# Side-chain replacements in a nanobody against 7,8-dihydroneopterin aldolase

The target was 7,8-dihydroneopterin aldolase from Apibacter, an enzyme of folate biosynthesis. The site comprised one face of a helix and a neighbouring strand.

Target sequence: MEKIKLKNIRIYANHGCMAEEAKIGSFYLINLTVWMDLKMAGLSDNLTDTVNYGDLTNIIKAQMHKRSNLLENIAHRILFEINLQFPTINKAKISVEKINPPVNADLDTVKVTFKKKFN

Starting nanobody: QVQLQESGGGLVQAGGSLRLSCAASGSIFNLYGMGWYRQAPGKQRELVAAILISGDELYANSVKGRFTISRDNAANTVYLQMNSLKPEDTAVYYCNVAALRATGEYYDYWGQGTQVTVSS

The predicted pose of the binder on its target:
Amino acid sequence: MEKIKLKNIRIYANHGCMAEEAKIGSFYLINLTVWMDLKMAGLSDNLTDTVNYGDLTNIIKAQMHKRSNLLENIAHRILFEINLQFPTINKAKISVEKINPPVNADLDTVKVTFKKKFN
Amino acid sequence: QVQLQESGGGLVQAGGSLRLSCAASGSIFNLYGMGWYRQAPGKQRELVAAILISGDELYANSVKGRFTISRDNAANTVYLQMNSLKPEDTAVYYCNVAALRATGEYYDYWGQGTQVTVSS
Repeated sequence: MEKIKLKNIRIYANHGCMAEEAKIGSFYLINLTVWMDLKMAGLSDNLTDTVNYGDLTNIIKAQMHKRSNLLENIAHRILFEINLQFPTINKAKISVEKINPPVNADLDTVKVTFKKKFN
Repeated sequence: QVQLQESGGGLVQAGGSLRLSCAASGSIFNLYGMGWYRQAPGKQRELVAAILISGDELYANSVKGRFTISRDNAANTVYLQMNSLKPEDTAVYYCNVAALRATGEYYDYWGQGTQVTVSS
């Protein structure tokens, strides 16, 4: 099954439950893979036979601007929104990575990864 | 083992209303999200509405303003209130419960489906 990959979408946002996180945001890296049948698009050269990756990017941006306490909630929301808008997608995988998170540990990022079959 | 029981489908005239219910039985302690899908003959199954454990409600554009998803956490039941029904809403409606596995993959439970038929 063919796929479309959106790699390292950089977004500045204010997620997390801490009051400081509402005022001082973080950078996030989003990676999305969607699986779908792309054979017709390859033959027809028509945008209606595929998913416009600009539309996928716009979904990610919109959902990242809705504040969540948990990265898991953001990731889940993005997957369900893509499932709602694009019934022709068979499966999607997303990772949401928060850069320089405010944790009491010496680490660079925290990342969550989810994969959902749409049908 | 988990079982999902849908109810509330039937025949209704255009402009009418139906309320679907989906009761989950068995051991589902870590429900992540609940949703309704529908499948019309010859078409792919599509997500219609979902409610996340956070309470966030998501709707397909084709049903926004007409359908409302809700849940009763104590009863492990999700509802779909369908108002202003149109013939294009005719489909088998399936309840889905998505629980998150430790591997980061969703574990899906599906009901058997309930038929909704909207006559013009």

Numbering runs sequentially along each chain, without an antibody scheme. Every structure and binding outcome here came from computation, not experiment.

Initially, the nanobody's CDR2 covered target R77 and F80 on the helix, while CDR3 ran along target F114 to K116 on the strand. Each round modified the parent sequence, the best design up to that point.

## Round 1: L58T and D108N

L58T with D108N was predicted to weaken binding. Nanobody L58 had packed against target F80, and D108 had formed a salt bridge with target K116. The variant had no reliable pose, so the costs of lost hydrophobic bulk and lost charge could not be judged.

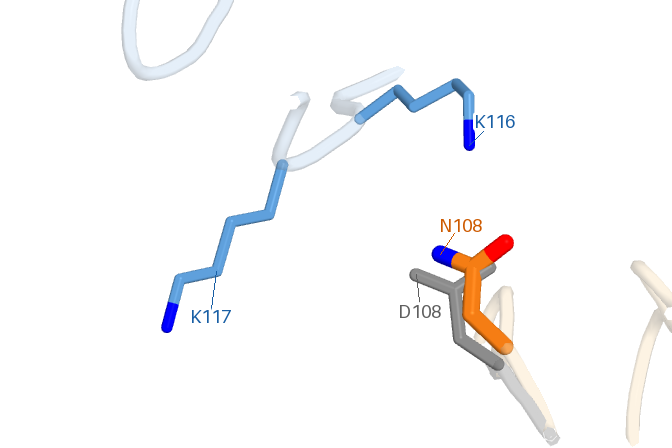
D108N overlaid on the parent pose near target K116 and K117, with the old side chain gray, the new one orange and target residues blue. Each close-up shows one of several predicted models, with close polar atoms joined by dashes; the description keeps to bonds found in a majority of the models.

## Round 2: D108E

D108E scored below the parent sequence. Glutamate kept the charge that had paired with target K116 but added a methylene group. No dependable pose emerged, suggesting that charge alone was insufficient.

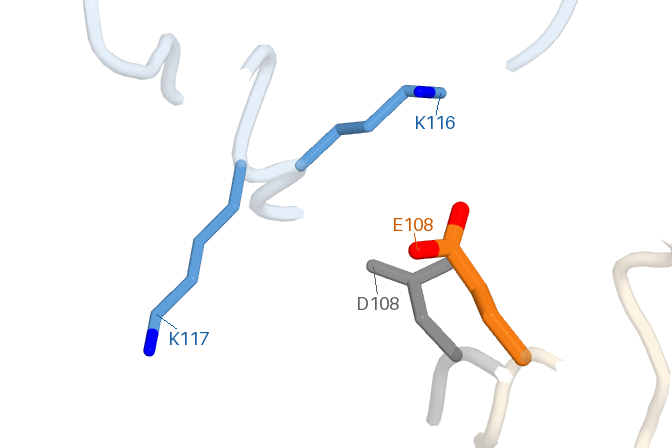
D108E near target K116 and K117.

## Round 3: L52A and L100I

L52A and L100I produced a large predicted loss. The leucines had covered target R77 and F80, and target F114, respectively. Shortening the first or moving the branch of the second may have spoiled this packing, but the variant's placement was uncertain.

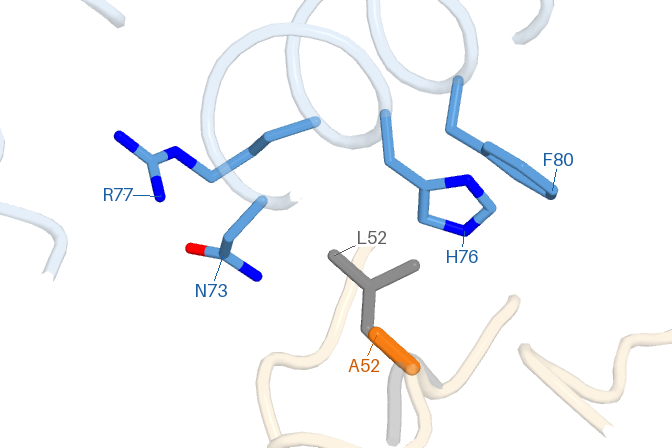
L52A overlaid on the parent pose near target R77 and F80.

## Round 4: A50P and A99K

A50P with A99K was predicted to strengthen binding greatly, and both were carried forward. Alanine 50 had touched only target F80, whereas proline also reached L84, plausibly filling the hydrophobic patch better. Position 99 had no stable contact before or after, though an indirect contribution remained possible. The gain came although nanobody L58 left target F80 and the salt bridges from E105 and D108 to target K115 and K116 disappeared.

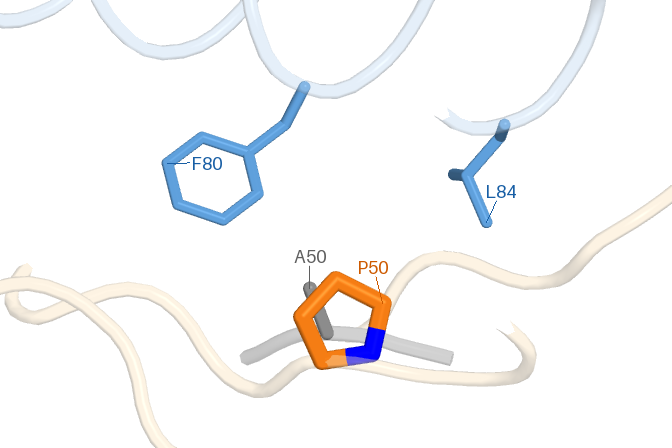
A50P near target F80 and L84.

## Round 5: L52V and Y59G

The L52V and Y59G variant scored far below the parent sequence and could not be placed reliably. Valine may have been too short to cover target R77 and F80. Nanobody Y59 had only grazed target L84, but glycine could have loosened the backbone.

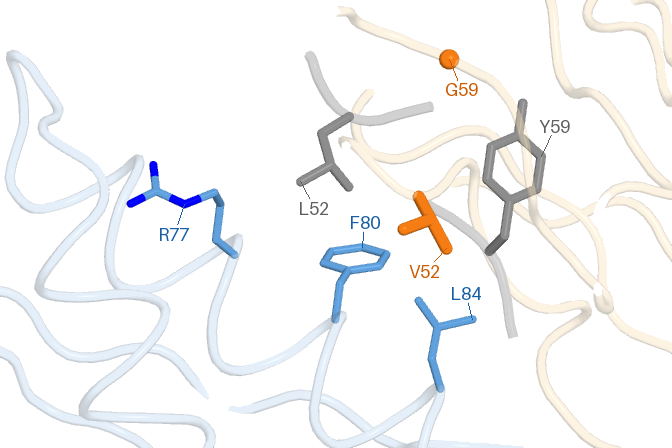
L52V and Y59G overlaid on the parent pose near target R77, F80 and L84.

## Round 6: P50G, L52I and L58D

Combining P50G, L52I and L58D gave a large predicted loss. The original residues had together covered target R77, F80 and L84. No credible pose remained, perhaps because the replacements removed the proline ring, reshaped a leucine and brought charge to a hydrophobic patch.

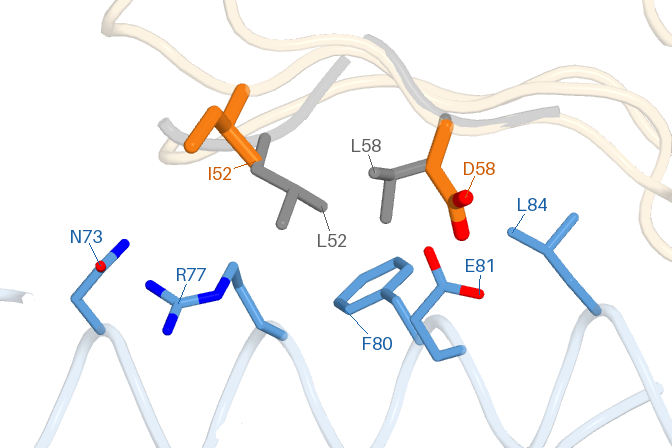
L58D and L52I overlaid on the parent pose near target R77, F80 and L84.

## Round 7: P50A, E105D and Y106F

P50A, E105D and Y106F were predicted to weaken binding sharply. They removed the proline lying on target F80 and L84, shortened the side chain against target K115, and deleted the hydroxyl bonded to target H76. Without a reliable pose, no single cause could be identified.

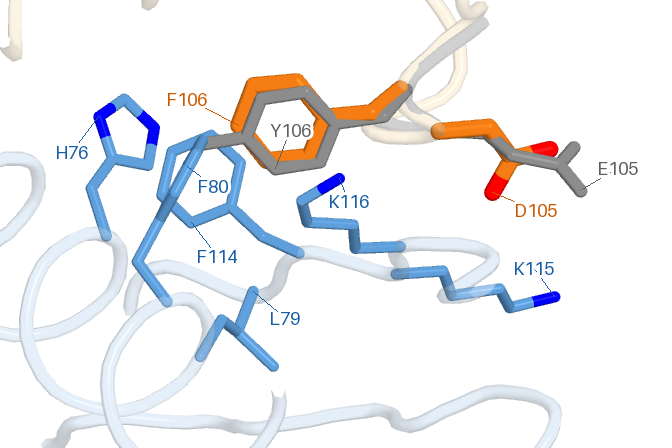
Y106F and E105D near target H76, F80 and K115.

## Round 8: D56N and Y106T

A large predicted loss followed D56N and Y106T, and the pose was unresolved. Nanobody D56 had merely brushed target N73 and R77, whereas Y106 had packed against target H76, L79, F80 and K116. Threonine was probably too small and polar to substitute there.

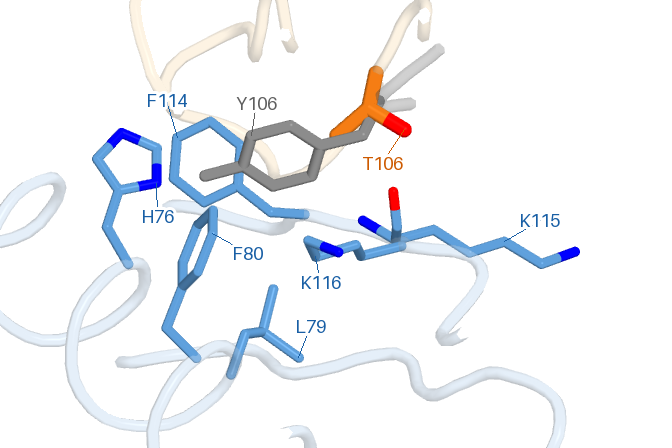
Y106T overlaid on the parent pose near target H76, L79, F80 and K116.

## Round 9: Y106F

Y106F alone scored below the parent sequence. Phenylalanine kept the backbone hydrogen bond to target K115, but lost the bond to target H76 and exchanged F80 packing for F114. Nanobody Y32 also left target H76, and S54 lost its hydrogen bond to target N73. In this background, the hydroxyl may have helped seat the nanobody on the helix.

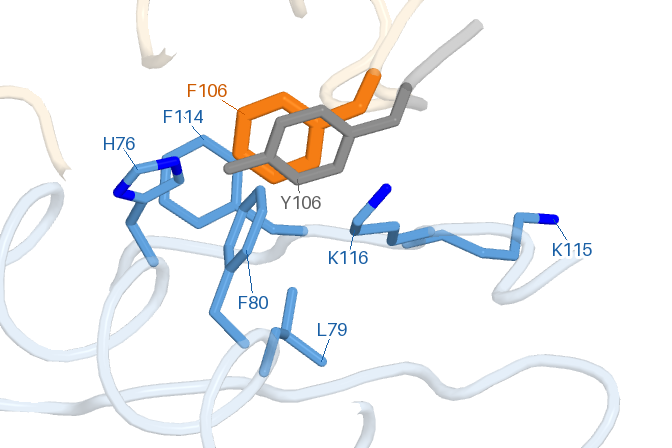
Y106F near target H76, F80 and F114.

## Round 10: L100W

L100W was predicted to weaken binding substantially. Leucine had packed against target F114, but tryptophan made no persistent contact, suggesting that it was too bulky to fit. Nanobody Y106 lost target L79, and new packing of Y106 on target K115 and L58 on target F80 did not compensate.

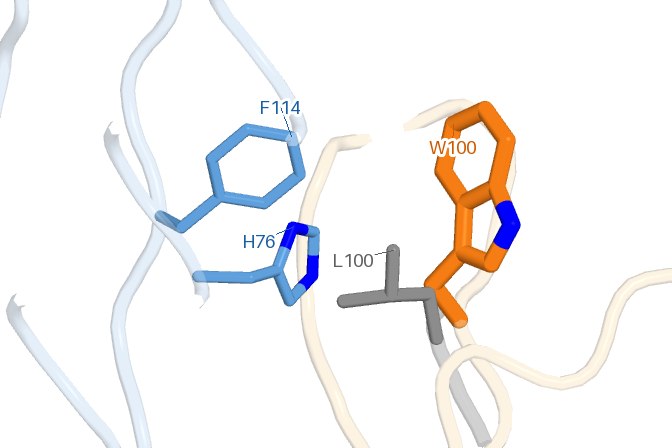
L100W near target H76 and F114.

## Round 11: L31I, G33A and Y106F

L31I, G33A and Y106F gave a predicted gain and entered the parent sequence. Position 31 stayed without stable contacts, while alanine's methyl group at 33 packed on target F80, which glycine had scarcely reached. F106 lacked the hydrogen bond to target H76 but contacted both F80 and F114. Nanobody Q44 gained a hydrogen bond to the backbone of target P87. Since Y106F alone had scored lower, the gain apparently required one or both CDR1 replacements.

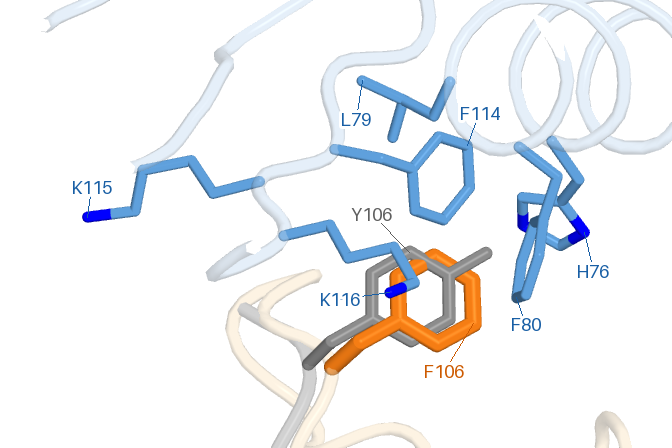
Y106F near target H76, L79, F80 and F114.

## Round 12: L58V, G104N and F106N

With L58V, G104N and F106N, the design scored far below the parent sequence and had no dependable pose. Valine shortened the side chain on target L84, and asparagine replaced the glycine whose backbone had bonded to target K115. Polar N106 probably also suited the largely nonpolar groove between helix and strand poorly.

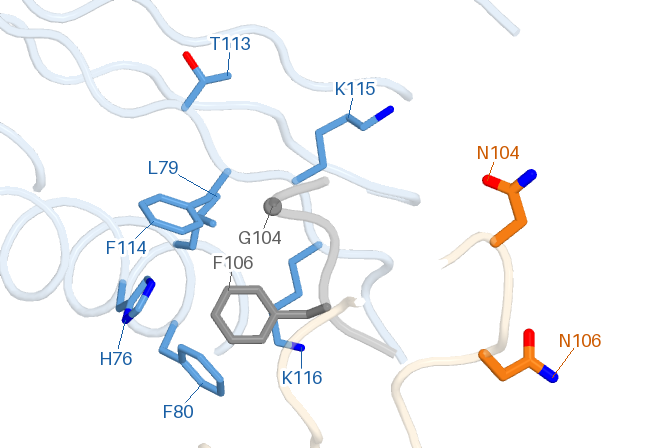
F106N and G104N overlaid on the parent pose near target F80, F114 and K115.

## Round 13: P50A, L58F and F106Y

P50A, L58F and F106Y brought a large predicted loss. A50 lost target L84, although F58 spread from L84 onto target R77 and F80. Y106 regained the hydrogen bond to target H76 but left L79 and F114. Nanobody L100 replaced Y32 against target H76, and framework hydrogen bonds to target N83 and P87 disappeared. The added bulk at 58 evidently did not offset the other changes.

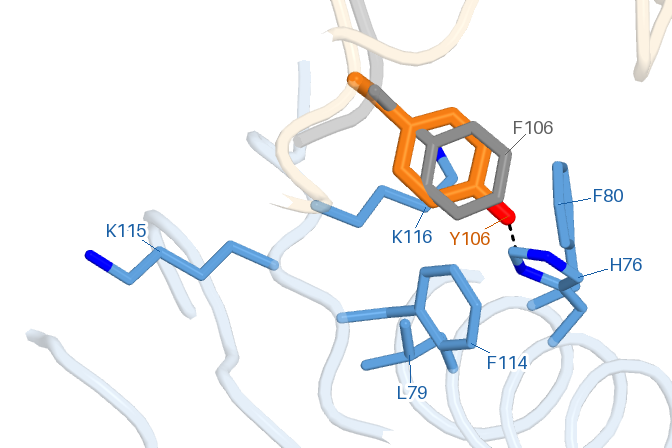
F106Y near target H76, L79 and F114.

## Round 14: P50F, L100F and E105P

P50F, L100F and E105P were predicted to weaken binding greatly, leaving the pose uncertain. The phenylalanines may have crowded positions that had fitted against target F80, L84 and F114. Proline could also have distorted CDR3 where it paired with target K115.

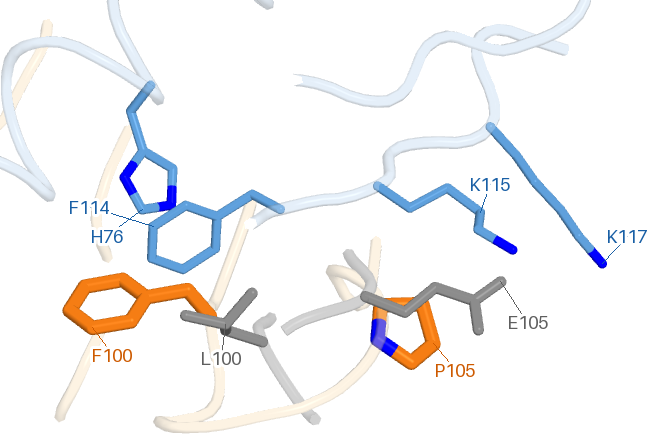
L100F and E105P near target F114 and K115.

## Round 15: F106W and D108Y

F106W with D108Y scored far below the parent sequence and yielded no trustworthy pose. Nanobody D108 had made only marginal contact with target K117, whereas F106 had sat between helix and strand. Tryptophan may have overfilled that space, although the pair was not separated.

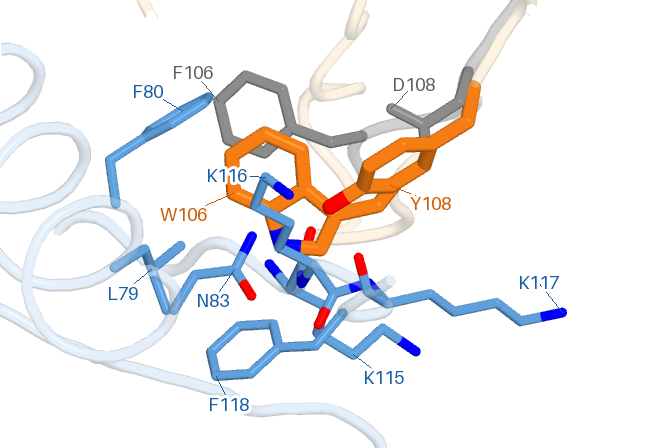
F106W and D108Y overlaid on the parent pose near target L79, F80, K116 and K117.

## Round 16: Y32V

Y32V was predicted to strengthen binding and was retained. Tyrosine had packed against target H76, while valine made no stable contact. Nanobody L52 now reached target H76, L58 regained target F80, and L47 formed a backbone hydrogen bond with target N119. Nanobody Y37 lost its bond to target N83, and W110 left target N119. Removing the ring may have let CDR2 settle closer to the helix.

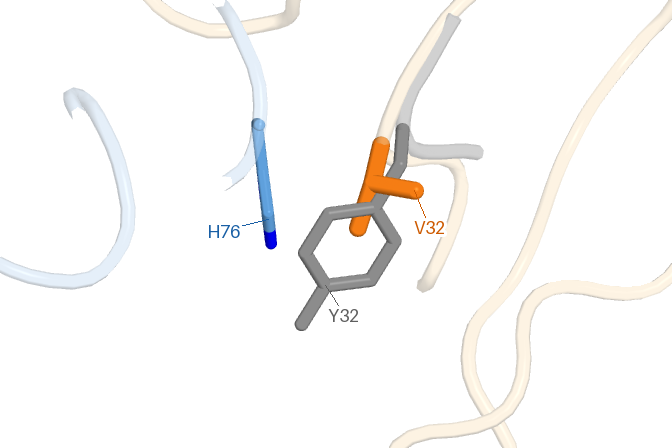
Y32V near target H76.

## Round 17: F106L

F106L left predicted binding essentially unchanged and was not adopted. Leucine kept the packing on target F80 and K116 and the backbone bond to K115, but lost H76, L79 and F114. New contacts may have compensated: nanobody V32 reached target H76, and D108 recovered its salt bridge with target K116.

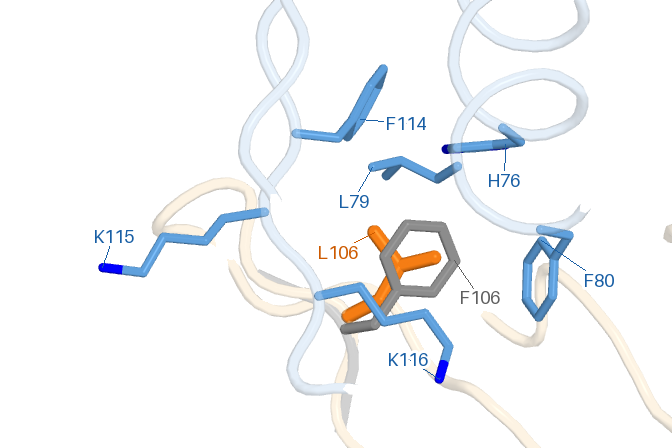
F106L near target H76, F80 and K116.

## Round 18: L52Q, D56A and L58G

L52Q, D56A and L58G resulted in a predicted loss. Q52 kept target F80 but lost H76 and R77. A56 gave up aspartate's hydrogen bond to target N73 and its packing on R77, while G58 left target F80 and hardly reached L84. Framework contacts with target P87 and N119 were also lost. Thinner coverage of the helix was a plausible cause.

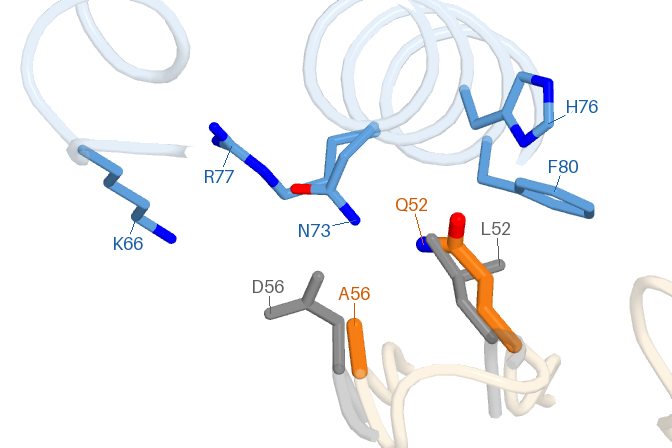
L52Q and D56A near target N73, R77 and F80.

## Final design

The round 16 design was the best overall and scored far above the start, with a confidently modelled interface. It carried L31I, Y32V, G33A, A50P, A99K and Y106F.

Final nanobody: QVQLQESGGGLVQAGGSLRLSCAASGSIFNIVAMGWYRQAPGKQRELVAPILISGDELYANSVKGRFTISRDNAANTVYLQMNSLKPEDTAVYYCNVAKLRATGEFYDYWGQGTQVTVSS

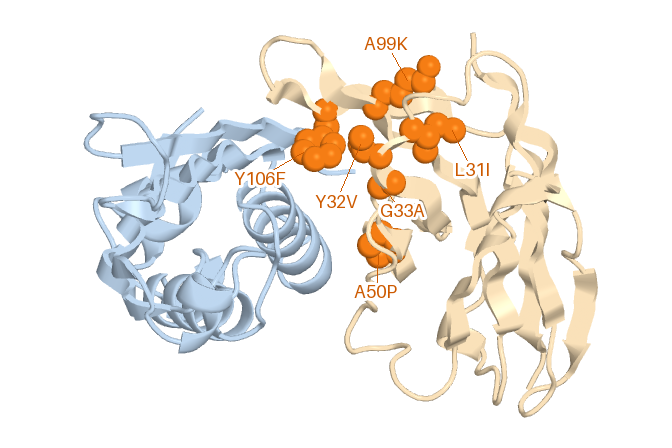
The final complex, with the target pale blue, the nanobody pale orange and side chains differing from the start as orange spheres.

## What the predictions favored

On the helix, the predictions favored close nonpolar coverage of target F80 and L84: alanine at nanobody position 33, proline at 50, and leucines at 47, 52 and 58. Nanobody S54 and D56 supplied hydrogen bonds to target N73, and valine was preferred to tyrosine at 32. Most of these positions were varied only in combination or not at all, so their individual importance remained uncertain.

On the strand, the favored arrangement placed nanobody L100 against target F114 and paired the backbones of G104 and F106 with target K115. Position 106 suited a sizeable hydrophobic side chain: leucine matched phenylalanine, and the merit of tyrosine appeared to depend on its neighbours. Salt bridges to target K115 and K116 were absent from the best design.

The predictions argued against tryptophan at 100 and, from combined replacements, against small polar residues or tryptophan at 106 and the loss of proline 50 or leucines 52 and 58.